The surface that this antibody Fv covered on its target, a bacterial EthD domain-containing protein, was mostly helical, with a short loop alongside. It mixed hydrophobic side chains with polar groups available for hydrogen bonding. All structures and binding effects described here were predicted by a model, and none is an experimental finding.

Target sequence: MVKMTITFKRQEGMSIEAFKAYRRDVHAPLLFAIPEAKLIRRFVVSFPVDAPNWPEPSYDALVEAWFDTAEDMDALFFSENFRTKVDPDHVNFIDLSSVRRMIAEETVVVP

Starting antibody sequence: VH: QVQLVQSGAEVKKPGSSVKVSCKASGGTSIFYFIHWVRQAPGQGLEWIGRILAVFDFINYNQKFKGRATITADKSTSTAYMELSSLRSEDTAVYYCARQDLLSHLSFEYWGQGTLVTVSS VL: QIQLTQSPSSLSASVGDRVTITCSASSSVGFIYWYQQKPGKAPKAWIYYASNLESGVPSRFSGSGSGTDYTLTISSLQPEDFATYYCQQLSSLPFTFGGGTKVEIK

Modelled complex:
């Protein structure tokens, strides 16, 4: 089991509300329409909440996607369908210079 | 089936403003950008900015920020581009173009163009 | 911003000729889009994702390339192909077009 983690900020001129709606109504349909999306075991998007006793967040979203193997992860993200139908939309709602990735394994500390 | 119809040609004096309209008709999706692109006589294409009206989301080419204002009226499916402090070098054909976000993302539909002539 | 340099800026060719137009980006782009424009008309979407023909575009047109270097090829030029062709990048704001390549009859 491997997990892709991605953090990023929204595109210039986009409200946080528009950013959440764009990802839900425009981007998510593009991703989950490609056949390779069936390789995703779990997909979670996290957005900042108001937490006044904590510093302002350094990004607007955290994406987490789980795969059985690194080969399955690569089969999605390096696919022709992802490259042509999904990835070109990222510039429309993401500040691409802000994107950070970590390919991870999880260690459960408290079940 | 999607059509974009722009307002008519305009002649303007230096220092004034112009507002060009672009009315969209046809199609079933609300998930599209309207882009504004201009072409000076005998020259290439220059991107001004875009609007996604359903989310009130607007971007400008930095070259035009402070002079260009892009808006939309969702009730009439009409986008507008206003350019202020006009100069002779702003003489161009101004196009609107539609980019459908659930398609292959080219500027698939274009208005007929609006000639703006800036002369004293 | 990403600059797109088209070459040549113009060319003269005869009906039946093979024509190749290049588009070079100042930094890597995901894809180039191509537009055809005839005098007095709006541009028409022609090729998307570097190599896919828009609906109604004749099969004599093709596109190729990756990274910074892209081409549009017309395998056998026809009278209706005399136009100006523009490349475009949609990978980085501000979006930019190439300077155009005018294809003229010889």

Residues are numbered sequentially along each chain, not by an antibody numbering scheme. At the start, the heavy chain covered the target's loop from Gln11 to Met14 and its helical stretch from Ala18 to Leu30, and reached across to target Pro88, Asp89 and Asn92. The light chain lay mainly over target Arg83, Thr84, Pro88 and Val91. Each round was built on, and compared with, the parent sequence, meaning the best design up to that point.

## Round 1: heavy-chain Phe57Ala

The heavy-chain Phe57Ala variant was predicted to bind more tightly than the parent sequence. The phenylalanine, in CDR-H2, had rested against target Gln11, Gly13 and Met14, whereas alanine reached only Met14. Light-chain Tyr49 also lost its packing against target Pro88, but heavy-chain Ile58 gained a backbone-to-backbone hydrogen bond with target Gly13. Removing the bulky ring probably let the two backbones approach each other. The mutation was carried forward.

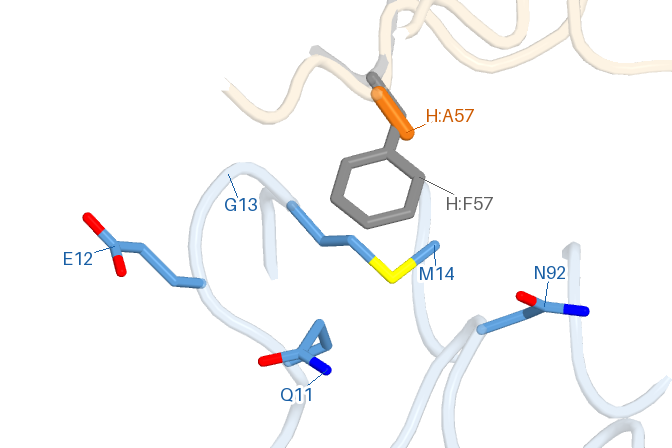
Heavy-chain Phe57Ala near target Gln11, Gly13 and Met14, with the old side chain in gray, the new one in orange and target residues in blue. Each close-up shows one of several predicted models, with close polar atoms joined by dashes; the discussion ignores those that don't recur across predictions.

## Round 2: heavy-chain Asn59Ala + Leu101Trp

According to the model, binding fell steeply after heavy-chain Asn59Ala + Leu101Trp. Asn59, in CDR-H2, had hydrogen-bonded to the backbone of target Glu12, and Leu101, in CDR-H3, had nestled against target Tyr22 and Val26. The variant could not be placed reliably on the target. Alanine cannot make that side-chain hydrogen bond, and tryptophan may have been too large, but the two effects could not be separated.

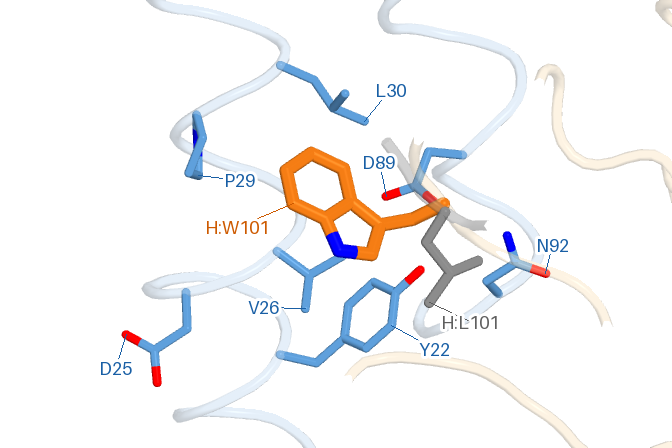
Heavy-chain Leu101Trp among target residues including Tyr22, Val26 and Asp89.

## Round 3: light-chain Phe31Asn

When light-chain Phe31Asn was introduced, the prediction was looser binding. The CDR-L1 ring had lain across target Arg83, Thr84 and Pro88, while asparagine only grazed Arg83 and Pro88. A broad aromatic face suits proline and the aliphatic part of arginine, and a small polar amide was probably a poor substitute.

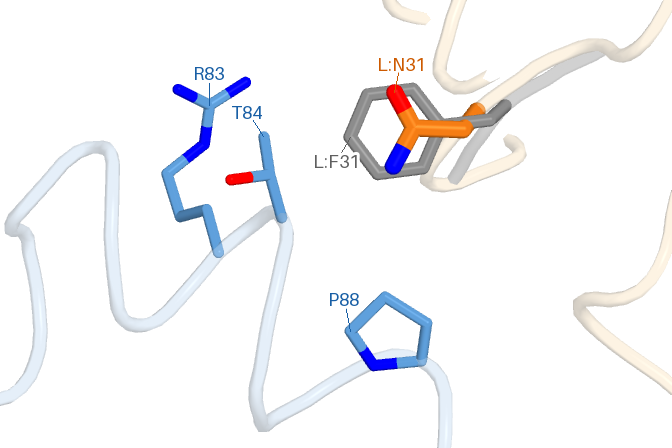
Light-chain Phe31Asn beside target Arg83, Thr84 and Pro88.

## Round 4: heavy-chain Leu102Phe + light-chain Ile32Val

Predicted affinity after heavy-chain Leu102Phe + light-chain Ile32Val was greatly improved. In CDR-H3, phenylalanine kept the leucine's contacts with target Val26 and Leu30 and extended to Pro29. Light-chain position 32, in CDR-L1, made no lasting target contact with either side chain. Fuller coverage of the hydrophobic patch was the likelier explanation, although an indirect contribution from the valine could not be excluded. Both mutations entered the parent sequence.

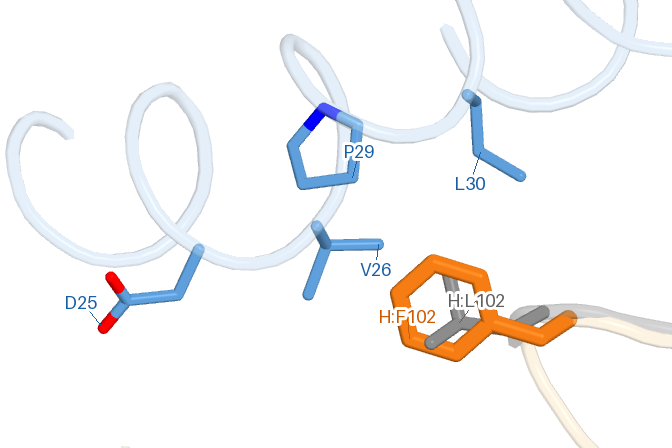
Heavy-chain Leu102Phe with target Asp25, Val26, Pro29 and Leu30.

## Round 5: light-chain Leu90Trp

Owing to light-chain Leu90Trp, the modelled interaction was severely undermined. The CDR-L3 leucine had only brushed target Val91, and tryptophan packed against it more fully, but heavy-chain Phe102 lost its contact with target Pro29. The large ring may have shifted how the antibody sat, buying a local contact at a greater cost elsewhere.

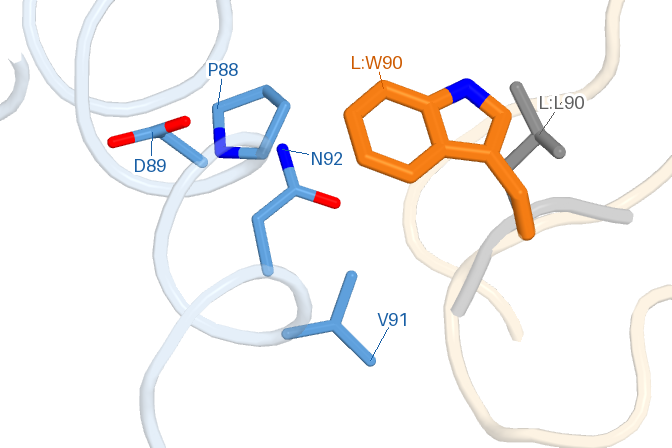
Light-chain Leu90Trp near target Pro88, Asp89, Val91 and Asn92.

## Round 6: heavy-chain Phe31Met

The heavy-chain Phe31Met variant was predicted to bind far more loosely than the parent sequence. The CDR-H1 phenylalanine had covered target Asp25 and Val26, whereas methionine scarcely reached Val26. Heavy-chain Ala57 also lost contact with target Met14. Methionine is hydrophobic too, so the ring's flat, rigid shape probably mattered here.

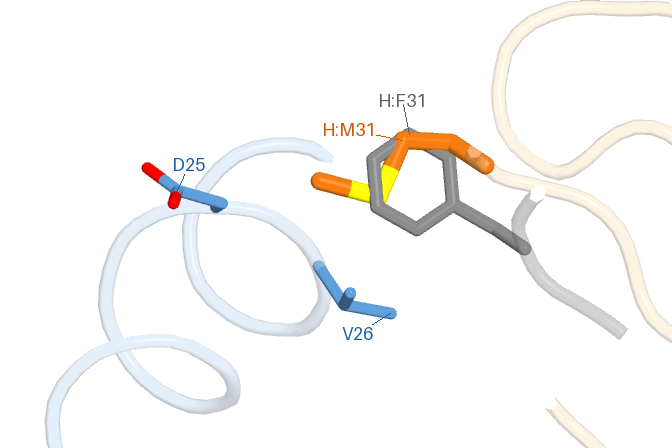
Heavy-chain Phe31Met beside target Asp25 and Val26.

## Round 7: heavy-chain Asp56Arg + light-chain Leu93His

In the model, binding moved sharply downward after heavy-chain Asp56Arg + light-chain Leu93His. The CDR-H2 aspartate had made only glancing contact with target Gly13, and the CDR-L3 leucine had leaned on target Gln11. No dependable bound structure emerged. Either the charge reversal or the exchange of leucine for a polar ring could have been responsible.

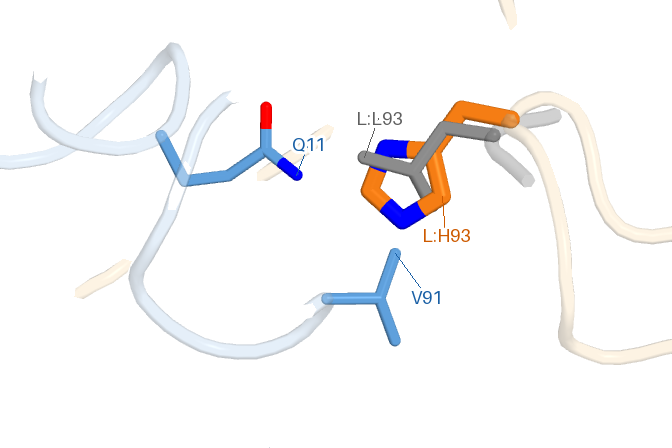
Light-chain Leu93His, overlaid on the parent sequence's pose, with target Gln11 and Val91.

## Round 8: heavy-chain Phe102Leu + Ser103Arg

Introducing heavy-chain Phe102Leu + Ser103Arg gave much looser predicted binding. The restored leucine still met target Val26 and Leu30 but no longer Pro29, and its CDR-H3 neighbour had no stable target contact as serine or arginine. This agreed with round 4 in suggesting that a ring at heavy-chain position 102 was valuable, though the arginine may have carried its own cost.

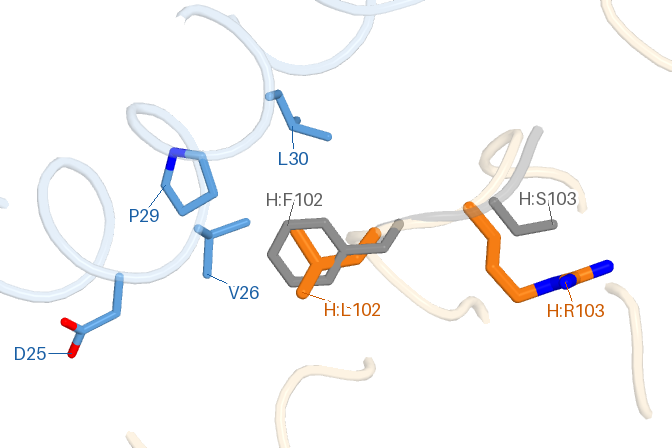
Heavy-chain Phe102Leu + Ser103Arg with target Asp25, Val26, Pro29 and Leu30.

## Round 9: heavy-chain Arg50Ile + light-chain Tyr33Asp

Computed affinity after heavy-chain Arg50Ile + light-chain Tyr33Asp was greatly reduced. The CDR-H2 arginine had hydrogen-bonded to target Asn92, and the CDR-L1 tyrosine had lightly touched target Pro88. The variant's position on the target was uncertain. Isoleucine has no side-chain hydrogen-bond donor, and aspartate would put a charge near a nonpolar proline, so both were plausible causes.

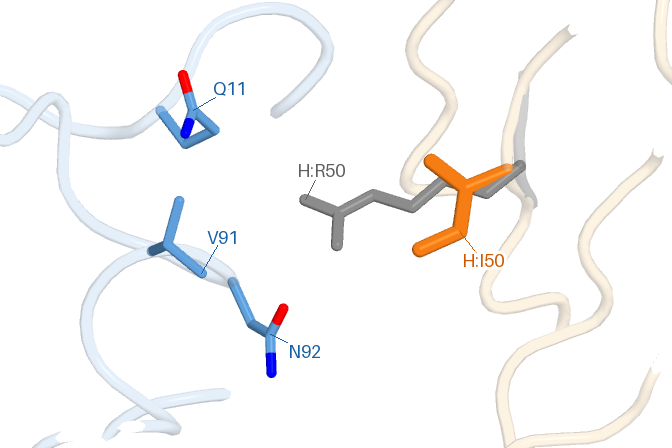
Heavy-chain Arg50Ile, overlaid on the parent sequence's pose, with target Gln11, Val91 and Asn92.

## Round 10: heavy-chain Leu52Ile + light-chain Phe95Ile

With heavy-chain Leu52Ile + light-chain Phe95Ile, the predicted strength of the interaction was essentially undisturbed. In CDR-H2, packing against target Tyr22 dwindled to a light touch, and in CDR-L3, steady contact with target Val91 disappeared. Meanwhile, heavy-chain Phe55 gained contact with target Val26, which may have offset those losses. Neither mutation was kept.

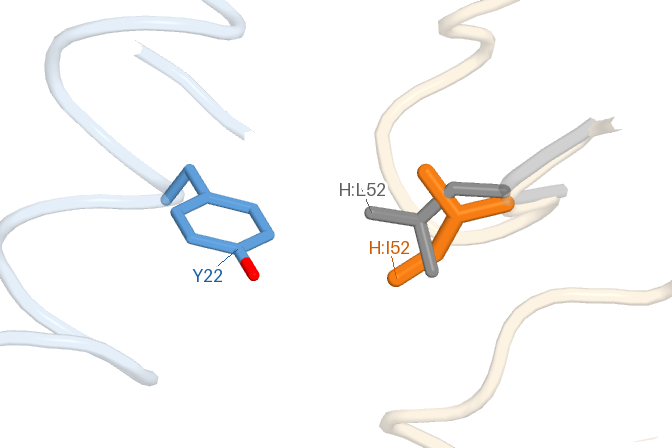
Heavy-chain Leu52Ile beside target Tyr22.

## Round 11: heavy-chain Ile58Ser

The heavy-chain Ile58Ser variant was expected to bind about as well as the parent sequence. Both residues made the same hydrogen bond from the CDR-H2 backbone to the backbone of target Gly13. Such a bond needs no side-chain atoms, which probably explained the tolerance. Isoleucine stayed.

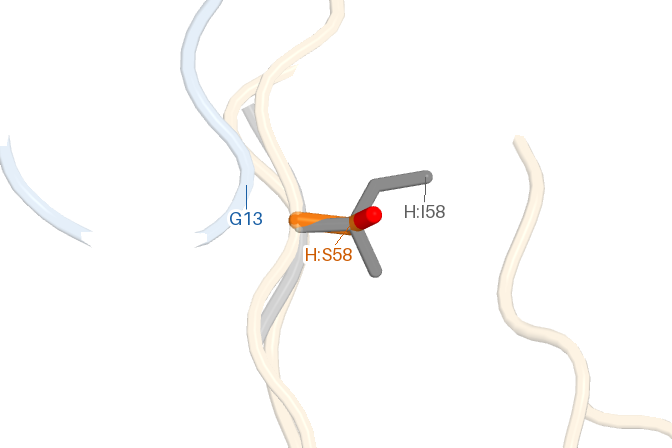
Heavy-chain Ile58Ser beside target Gly13.

## Round 12: heavy-chain Phe102Tyr + light-chain Phe95Tyr

Per the model, binding dropped far below that of the parent sequence after heavy-chain Phe102Tyr + light-chain Phe95Tyr. The heavy-chain ring had covered target Val26, Pro29 and Leu30, and the light-chain ring had met target Val91. The variant yielded no trustworthy complex. Each mutation added a hydroxyl, and burying either one without a hydrogen-bond partner could have been costly.

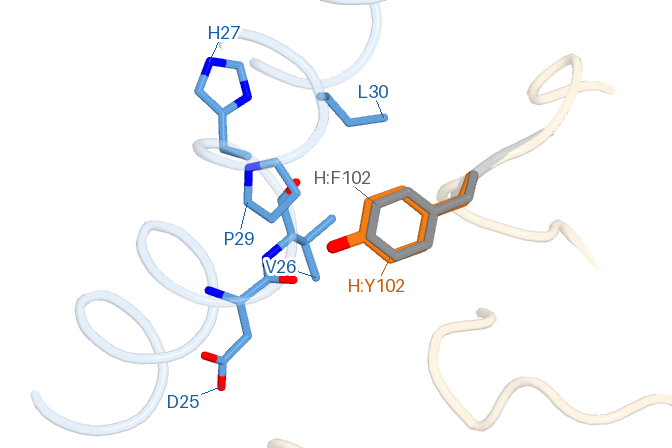
Heavy-chain Phe102Tyr, overlaid on the parent sequence's pose, near target Asp25, Val26, Pro29 and Leu30.

## Round 13: heavy-chain Arg50Phe

When heavy-chain Arg50Phe was introduced, predicted binding became far looser. Phenylalanine could not supply the arginine's hydrogen bond to target Asn92, and the model found no convincing bound arrangement. This single mutation isolated a position changed in round 9, and both results suggested a need for arginine's polar, charged tip.

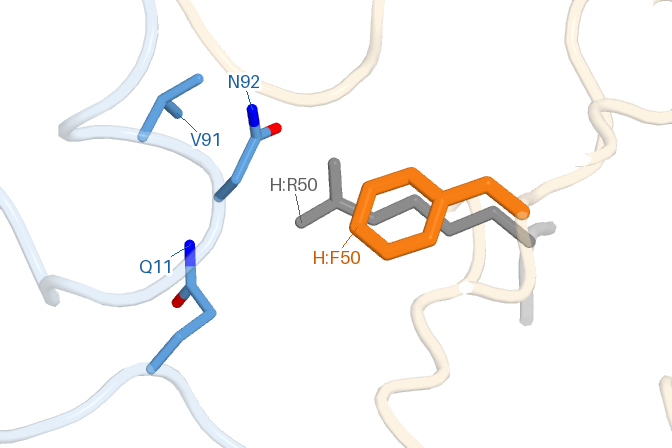
Heavy-chain Arg50Phe with target Gln11, Val91 and Asn92.

## Round 14: heavy-chain Phe102Tyr + light-chain Gly30Asn

Predicted affinity after heavy-chain Phe102Tyr + light-chain Gly30Asn was about unchanged. Tyrosine kept contact with target Val26 and Leu30, lost Pro29 and gained a hydrogen bond to the backbone of Asp25. In CDR-L1, asparagine skimmed target Arg83, Asp87 and Pro88, where glycine had made no steady contact. The gains may have balanced the loss. Because the heavy-chain tyrosine was tolerated here, light-chain Phe95Tyr became the likelier cause of the drop in round 12, although it was not tested alone. The parent sequence was retained.

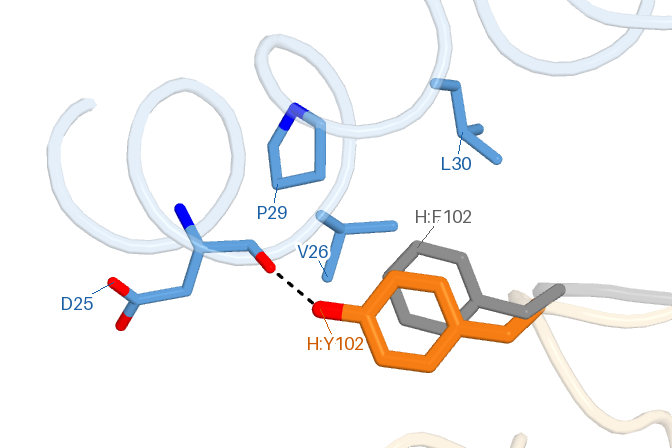
Heavy-chain Phe102Tyr with target Asp25, Val26, Pro29 and Leu30.

## Round 15: heavy-chain Asp56His + light-chain Asn52Thr

As a result of heavy-chain Asp56His + light-chain Asn52Thr, the modelled interaction was reinforced. Histidine, like aspartate, only grazed target Gly13, and light-chain position 52, in CDR-L2, had no persistent target contact before or after. These contacts did not explain the gain, and neither mutation could be credited alone. Both were carried forward.

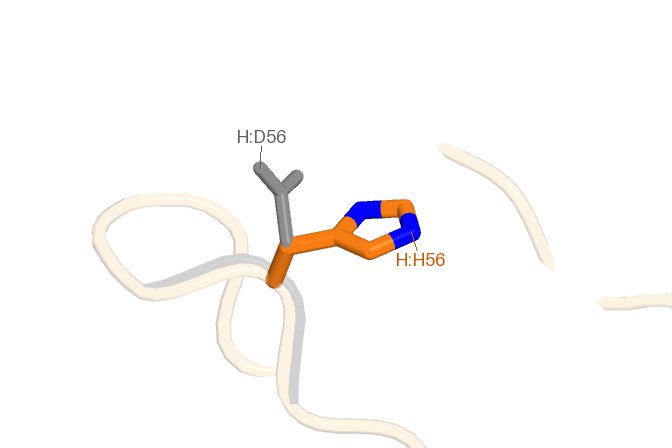
Heavy-chain Asp56His, with no target residue close enough to be drawn.

## The resulting design and the target's preferences

The round 15 design was the best overall and was predicted to bind far more tightly than the starting antibody. It carried heavy-chain Asp56His + Phe57Ala + Leu102Phe and light-chain Ile32Val + Asn52Thr. Its confidently modelled interface also included a salt bridge between heavy-chain framework residue Lys65 and target Glu12.

Final antibody sequence: VH: QVQLVQSGAEVKKPGSSVKVSCKASGGTSIFYFIHWVRQAPGQGLEWIGRILAVFHAINYNQKFKGRATITADKSTSTAYMELSSLRSEDTAVYYCARQDLFSHLSFEYWGQGTLVTVSS VL: QIQLTQSPSSLSASVGDRVTITCSASSSVGFVYWYQQKPGKAPKAWIYYASTLESGVPSRFSGSGSGTDYTLTISSLQPEDFATYYCQQLSSLPFTFGGGTKVEIK

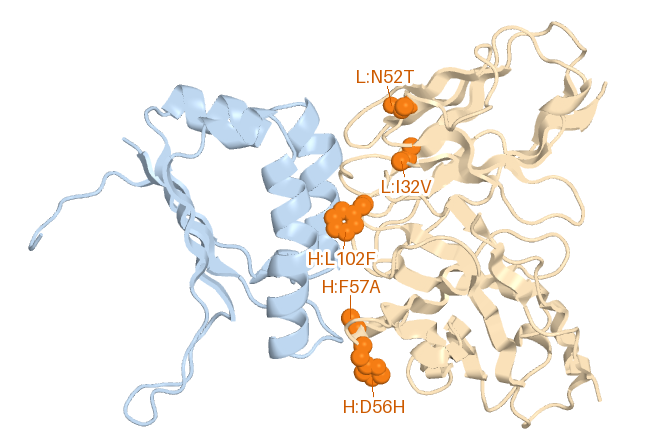
The whole final complex, with the target in pale blue, the antibody in pale orange and the side chains that differ from the start as orange spheres.

On the target's helices, the predictions favored aromatic side chains: heavy-chain Phe31 over target Asp25 and Val26, light-chain Phe31 over target Arg83, Thr84 and Pro88, and probably a ring at heavy-chain position 102 over the patch of target Val26, Pro29 and Leu30. They also favored keeping heavy-chain Arg50 as a hydrogen-bond partner for target Asn92. Beside the target loop, they preferred a small residue at heavy-chain position 57, apparently leaving room for backbone pairing with target Gly13. Heavy-chain Asn59 and Leu101 and light-chain Leu93 seemed worth preserving, though the evidence came only from paired mutations.

The predictions disfavored hydrophobic replacements for heavy-chain Arg50, tryptophan at light-chain position 90, loss of the ring at position 31 of either chain, and possibly tyrosine at light-chain position 95. Added bulk appeared useful only where it extended the packing without displacing contacts elsewhere.